# Side-chain replacements in a minibinder for a bacterial DUF7678 protein

The target is a bacterial DUF7678 domain-containing protein.

Target sequence: MPEHTITTDCVWRNWLGGTVDSLPFAAKICDINSPDGIDNGRVLKLFLYTEDGEQELAAYERGWSIYPTGKQEASMDALIAYCATLPPADDWHIQAGGENPTLC

Starting binder sequence: QEEVEELKKELKALLKKVVKNGKFTEEDKKELEEIREKHKGIDKNDFVKLLIIARVFMMLLRKNQ

In silico complex, binder last:
Amino acid sequence: MPEHTITTDCVWRNWLGGTVDSLPFAAKICDINSPDGIDNGRVLKLFLYTEDGEQELAAYERGWSIYPTGKQEASMDALIAYCATLPPADDWHIQAGGENPTLC
Amino acid sequence: QEEVEELKKELKALLKKVVKNGKFTEEDKKELEEIREKHKGIDKNDFVKLLIIARVFMMLLRKNQ
């Protein structure tokens, strides 16, 4: 199984930001599964960017407006799966490595 | 489009100060609210998205130093 590298660099309420395979992302995650989420899951909004941050590779917000291809789709799928393993958002600071900085 | 680039610049400047200071003060929160008011035409979810991405980039740039 291919491995994917995910970092979490910031948290704000139920938003998570970081990188997956060096690609910047921002995701809004529900504490429970939601009909508005990707595949009725926990990820309500998902935005994935090229390494330089200039182009959106994926955009989900009540539906896909940009869907990634190739290796970028695999990276996105890994991120979605990772997000589904997270505790409720109030606990992320503790679970995501303790002293993570939060902003707004 | 030009408003979005202006917003990105303003958010990066604020986040640079927050990262340098190591905390998000009440004055920084007020500045963020002023930036939000200035750009009320931009949807709140897009605003938060841009804020998070700016933060991610500030962290990446810092690691390269």

Every structure and binding outcome here is computed, and none is measured.

## Round 1: L51→P

A basic question first: what does L51→P, in the binder's third helix, do to affinity for the target?

Prediction: Reduces it. Neither version has a reliable modelled position on the target, so contacts cannot say why. Proline removes leucine's projecting hydrophobic side chain and tends to disrupt a helix, and either effect could matter. The template, meaning the best design so far, remains the starting sequence.

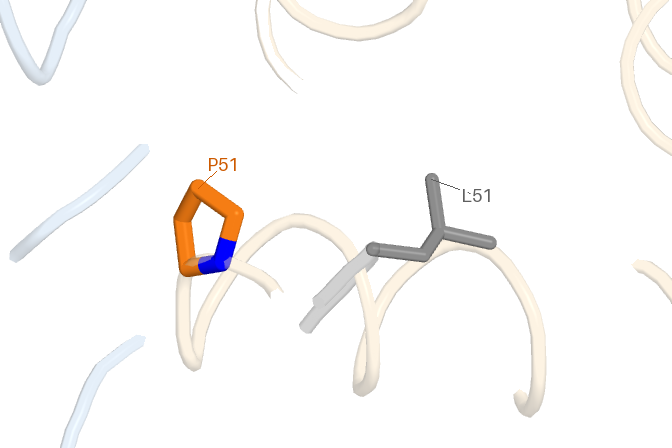
Binder L51→P, with the old binder overlaid on the new pose, the old side chain gray and the new one orange; target residues, blue where drawn, are too distant to appear. The close-ups each come from a single predicted structure, whose polar contacts are dashed; a bond that most other predictions lack is treated as absent in the text.

## Round 2: V48→K

Suppose we try V48→K in the binder's third helix. Is it worth it?

Prediction: Probably not; binding is expected to fall. A compact, nonpolar valine gives way to a long, positively charged lysine. The position may prefer something small and greasy, although neither version docks clearly enough to show this. Valine stays.

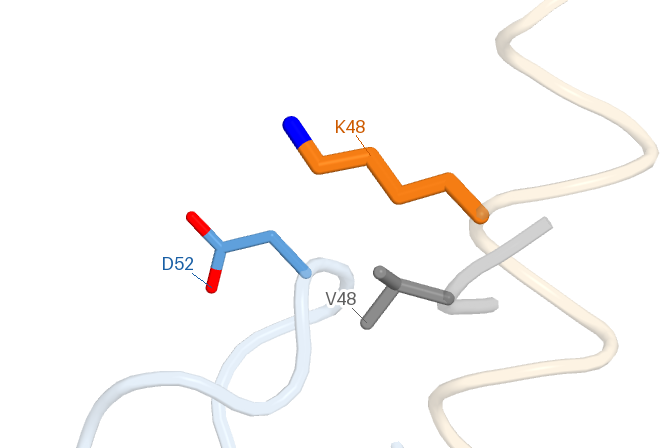
Binder V48→K with target D52, the old binder superimposed on the new pose.

## Round 3: L51→R

Up, down or flat: how does the binder's L51→R replacement affect binding?

Prediction: Down. Arginine is comfortable in helices, so helix breaking alone would not account for both this result and the proline one. With placement on the target still uncertain, the simplest inference is that both variants miss leucine's hydrophobic side chain.

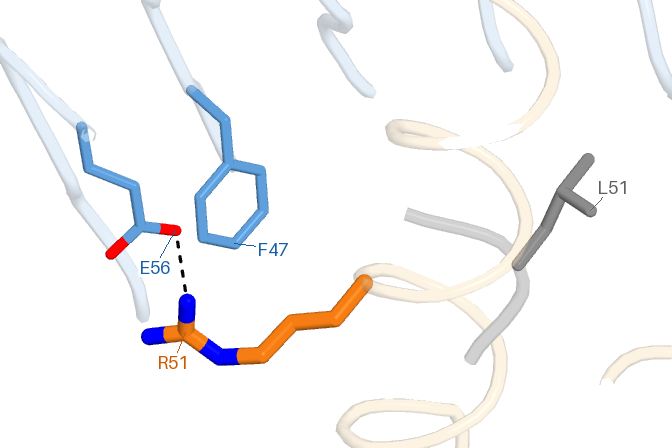
Binder L51→R with target F47 and E56, the old binder overlaid on the new pose.

## Round 4: K49→L

K49→L in the binder's third helix: keep or toss, as far as binding goes?

Prediction: Toss; modelled binding worsens. Leucine offers hydrocarbon, as lysine's stem does, but has less reach and no charged tip. That charge may be useful here, though neither complex is trustworthy enough to identify a partner for it.

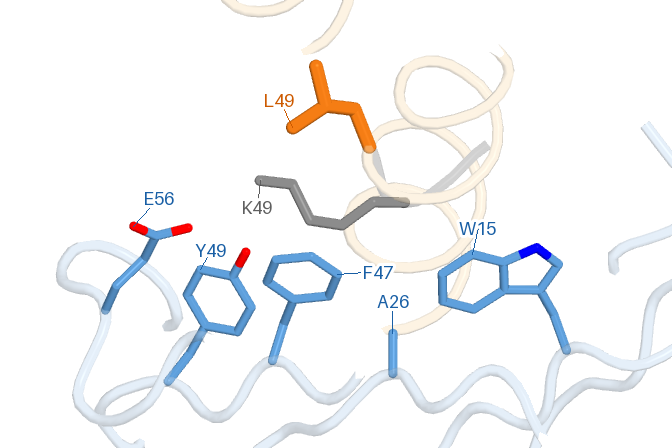
Binder K49→L among target W15, A26, F47, Y49 and E56.

## Round 5: I53→Y

If we swap in I53→Y on its third helix, does the binder hold onto the target any differently?

Prediction: Yes, its computed hold weakens. Tyrosine puts a broad ring and a polar hydroxyl in place of a compact aliphatic group. It may be too bulky, but the docking is too doubtful, before and after, to locate any crowding. The template retains I53.

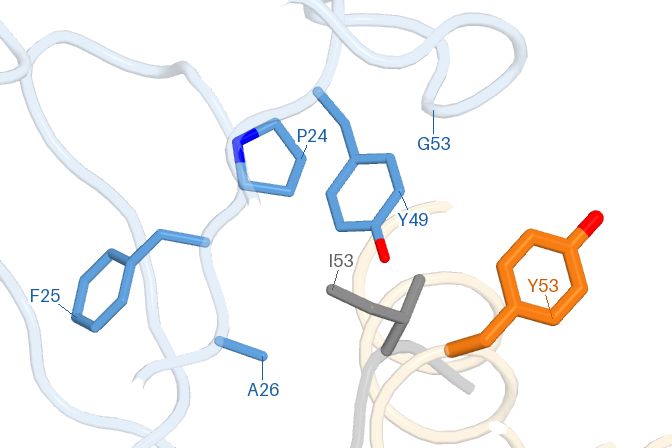
Binder I53→Y alongside target P24, F25, A26, Y49 and G53.

## Round 6: N45→S

Judge N45→S, in the binder's third helix: does binding to the target drop?

Prediction: No, it is expected to hold about steady. Asparagine and serine are both small, polar and uncharged, and neither gives a well-defined complex. The amide seems to offer little that a hydroxyl cannot. With no gain, the template keeps N45.

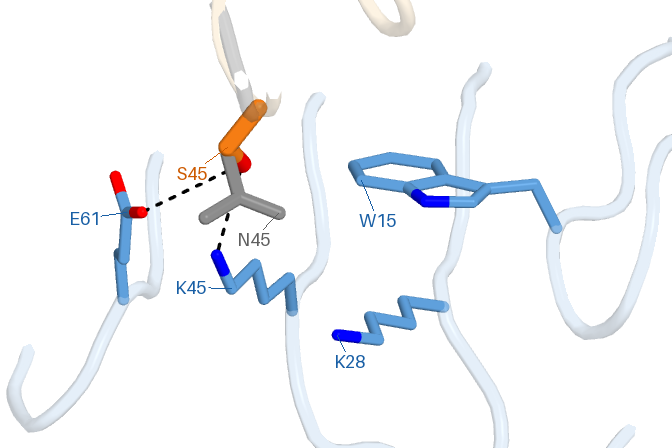
Binder N45→S shown with target W15, K28, K45 and E61.

## Round 7: I52→L

Forgive a simple question, but what does I52→L in the binder's third helix do to affinity?

Prediction: Lowers it. These side chains have the same atoms, but isoleucine branches next to the backbone and leucine one carbon farther out. The result suggests that shape matters here as well as hydrophobicity, although there are no dependable contacts to confirm it. Isoleucine stays.

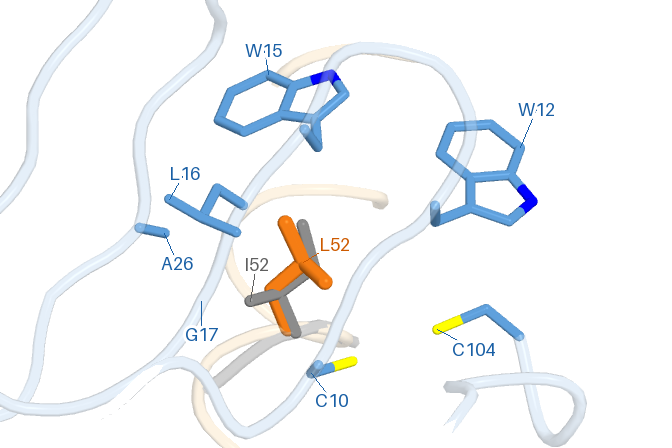
Binder I52→L amid target C10, W12, W15, L16, G17, A26 and C104.

## Round 8: M59→R

Consider M59→R, toward the end of the binder's third helix. Worth making?

Prediction: Not for binding; little change is expected. A flexible nonpolar side chain becomes a flexible charged one, and the binder's placement remains unresolved. Such tolerance suggests that this position contributes little in the current template, which keeps its methionine.

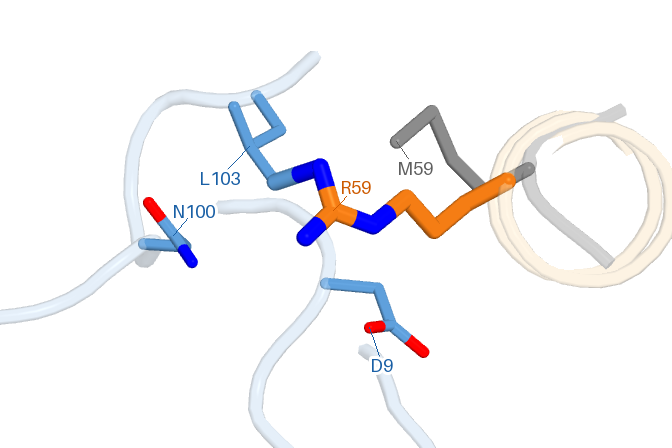
Binder M59→R with target D9, N100 and L103.

## Round 9: I52→E

Answer with up, down or flat: where does the binder's I52→E replacement send binding?

Prediction: Down. Glutamate brings a negative charge that is costly to shield from water. The models settle on no clear arrangement, but since leucine also loses ground here, the likely common cause is the loss of isoleucine's particular nonpolar shape.

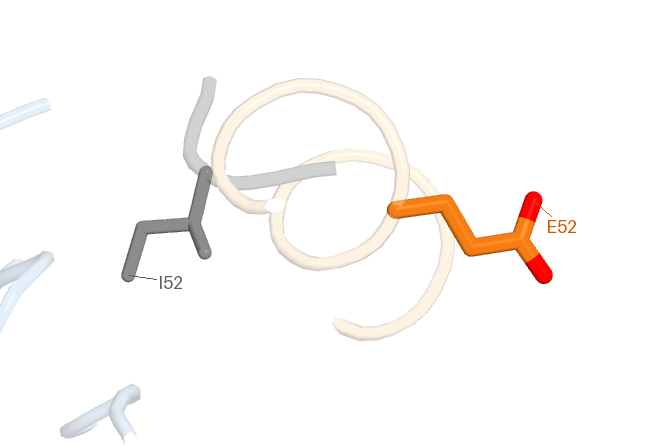
Binder I52→E, with the old binder superimposed on the new pose and no target residue near enough to draw.

## Round 10: L51→G

For binding, would you keep or toss L51→G in the binder?

Prediction: Toss; computed binding declines. Glycine removes the side chain and loosens the backbone, and again no contacts can be trusted. Proline, arginine and glycine differ greatly yet all fare worse, which points to leucine's combination of hydrophobic bulk and helix preference.

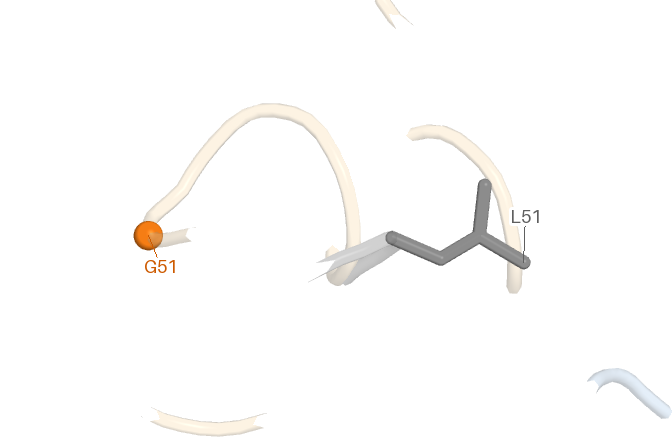
Binder L51→G, the old binder overlaid on the new pose, with no target residue within drawing range.

## Round 11: V56→W

With V56→W in its third helix, does the binder grip the target any differently?

Prediction: Yes, it is expected to lose some grip. Tryptophan is hydrophobic like valine, but its double ring needs much more room. A space suited to a small side chain would explain the loss, though the uncertain docking leaves that a guess. V56 remains.

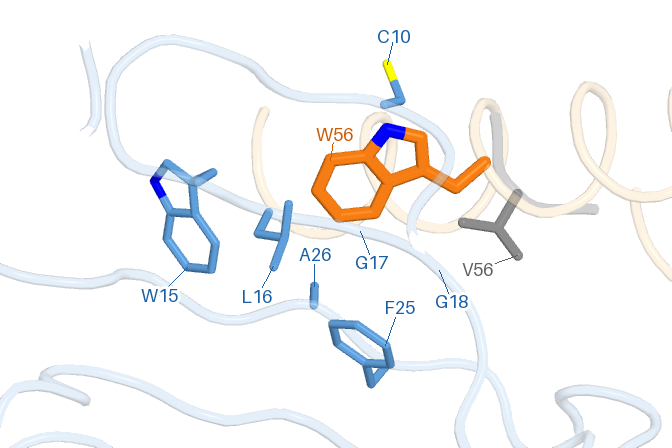
Binder V56→W among target C10, W15, L16, G17, G18, F25 and A26.

## Round 12: L60→V

Give your verdict on L60→V, late in the binder's third helix: does binding drop?

Prediction: Yes, modelled binding drops. Valine is shorter than leucine and less favorable in a helix. Lost reach or a less stable helix could be responsible, and without a credible complex we cannot separate the two. Leucine stays.

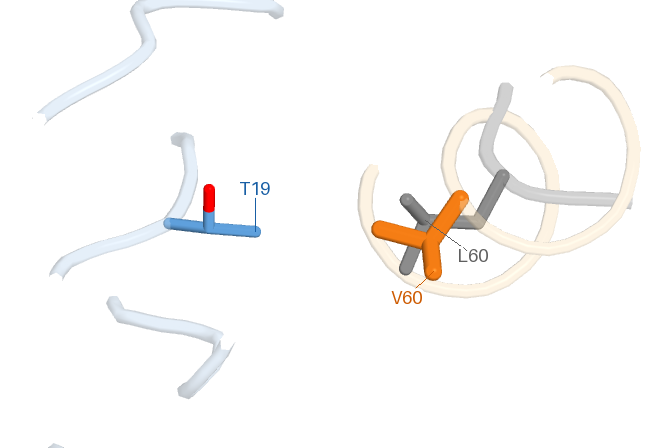
Binder L60→V beside target T19.

## Round 13: L32→W

Another plain question: what does L32→W, in the binder's second helix, do to affinity?

Prediction: Reduces it. Leucines often help hold helical bundles together, and a large indole ring could disturb that fit. This is inference from general chemistry, since neither version finds a convincing place on the target. The template is unchanged.

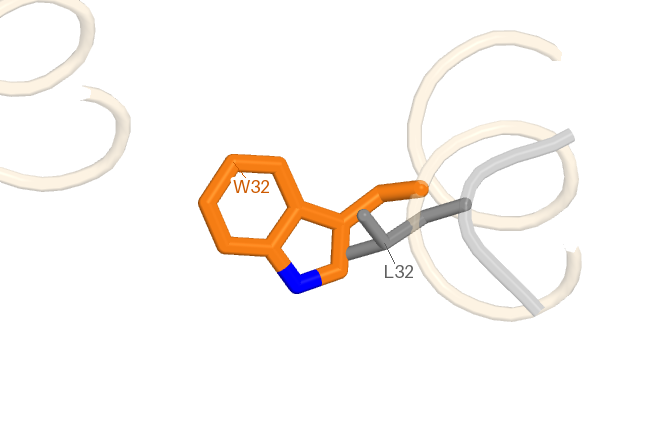
Binder L32→W, with the old binder aligned to the new pose and the target too distant to draw.

## Round 14: F24→V

How about F24→V, in a loop of the binder? Is that worthwhile?

Prediction: Probably not; a fall in binding is expected. Valine supplies much less nonpolar surface than the phenylalanine ring, which may help anchor the loop. No reliable contacts are available to explain the result, and the starting sequence is still the template.

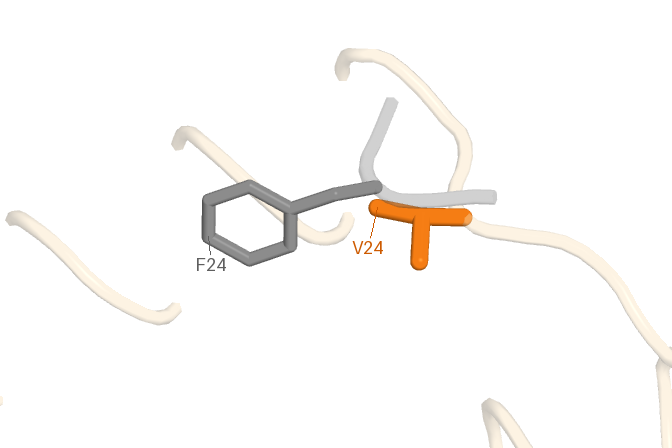
Binder F24→V, the old binder superimposed on the new pose, with no target residue close enough to show.

## Round 15: N45→D

Up, down or flat: what happens to binding with N45→D in the binder's third helix?

Prediction: Up, and by a large margin. With asparagine the binder has no dependable placement, whereas with aspartate it takes a well-defined one. Binder D45 rests against target W15, K28 and K45, and forms salt bridges with both of those lysines.

Aspartate is nearly the same size and shape as asparagine, and neutral serine makes little difference at this position. The gain therefore most likely comes from setting a negative charge beside the target's paired positive charges. N45→D enters the template.

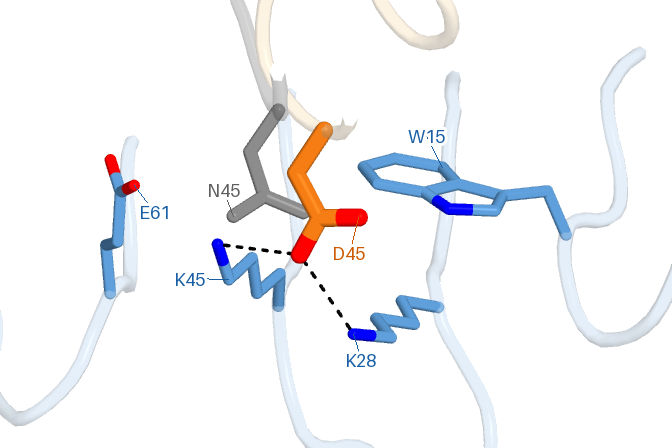
Binder N45→D shown with target W15, K28, K45 and E61.

## Round 16: F57→L

F57→L, farther along the binder's third helix: keep or toss?

Prediction: Keep; modelled binding improves. Binder F57 lies against D52 and G53 in a target loop, while the smaller leucine touches only G53. Losing a contact need not be a cost: leucine may fit this loop more easily than a rigid ring pressed against an aspartate. The template now carries N45→D and F57→L.

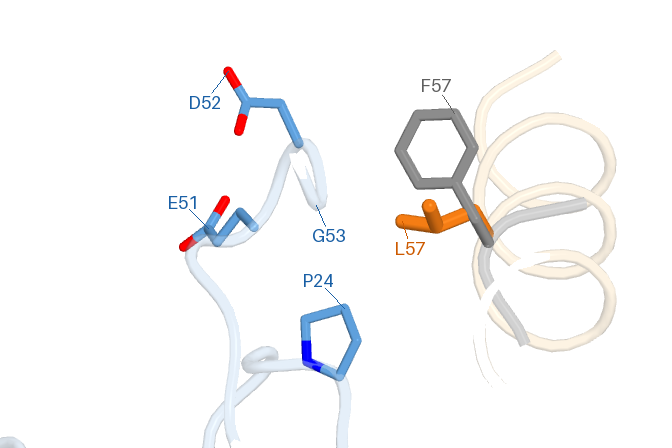
Binder F57→L with target P24, E51, D52 and G53.

## Round 17: L15→M

If we put L15→M into its first helix, does the binder hold the target any differently?

Prediction: Yes, it is expected to hold on better. Neither leucine nor methionine makes a consistent contact with the target here, so the interface does not explain the gain. The flexible, unbranched methionine may improve how the binder's own helices fit together. L15→M joins the template.

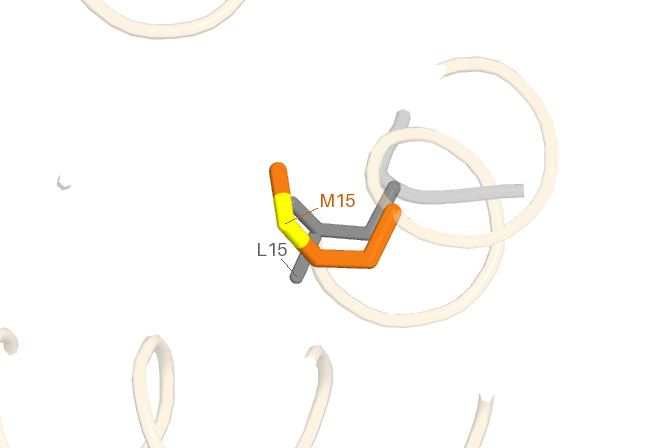
Binder L15→M, with no target residue near enough to appear.

## Round 18: V48→F

Judge V48→F, in the binder's third helix: does binding to the target drop?

Prediction: Yes, computed binding drops steeply. Binder V48 nestles against target W12 and W15, while phenylalanine keeps only W15. Elsewhere, binder K44 also loses its contact with target W12, and binder F24 picks up one with target P101.

These shifts suggest that the ring is too large for valine's place and pushes the binder away from target W12. Lysine, also longer than valine, fares worse at this position in the starting design, consistent with a limit on size. The template retains V48.

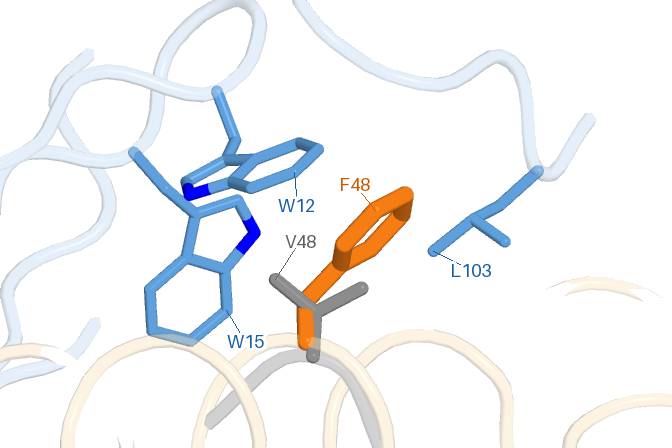
Binder V48→F alongside target W12, W15 and L103.

## The design with L15→M, N45→D and F57→L

The best design of the series carries these three replacements. It is predicted to bind far better than the starting sequence, and its interface is modelled with confidence.

Final binder sequence: QEEVEELKKELKALMKKVVKNGKFTEEDKKELEEIREKHKGIDKDDFVKLLIIARVLMMLLRKNQ

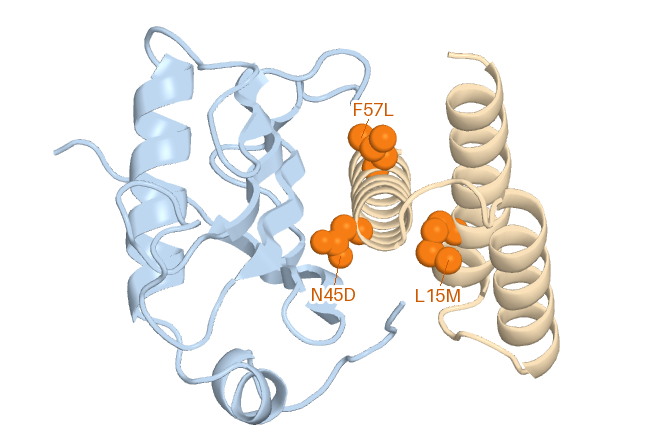
The whole final complex, with the target pale blue, the binder pale orange and the side chains that differ from the start as orange spheres.

## What does this target want from a binder?

The predictions favor a single helix, here the binder's third, that presents a hydrophobic face with matched charges at one end. The clearest preference is for aspartate at binder position 45, opposite target K28 and K45. Binder K49 adds a salt bridge to target E56 while lying along target W15 and F47, a double role that leucine could not fill.

Along the hydrophobic face, the predictions favor modest aliphatic side chains. Binder V48 meets target W12 and W15, and binder I52 meets target C10, W15 and A26. Binder I53 covers target P24, F25, A26 and Y49, while binder V56 sits over target G17, G18 and P24. Leucines at binder positions 51, 57 and 60 reach target C104, G53 and T19, respectively. Away from the interface, methionine is preferred to leucine at binder position 15.

Some contacts remain untested. Binder R55 touches target C10, and binder K44 touches target W12. Like charges also sit close together, with binder K44 near target R13 and binder D46 near target E61.

The predictions disfavor aromatic rings at binder positions 48, 53, 56 and 57, the charged replacements tried at 48, 51 and 52, and proline or glycine at 51. They also argue against the subtler I52→L and L60→V, and against the binder's F24→V and L32→W. Many of those comparisons involve uncertain complexes, so their structural reasons remain inferences. Overall, the models favor an intact helix with compact nonpolar side chains and an aspartate facing the target's lysine pair.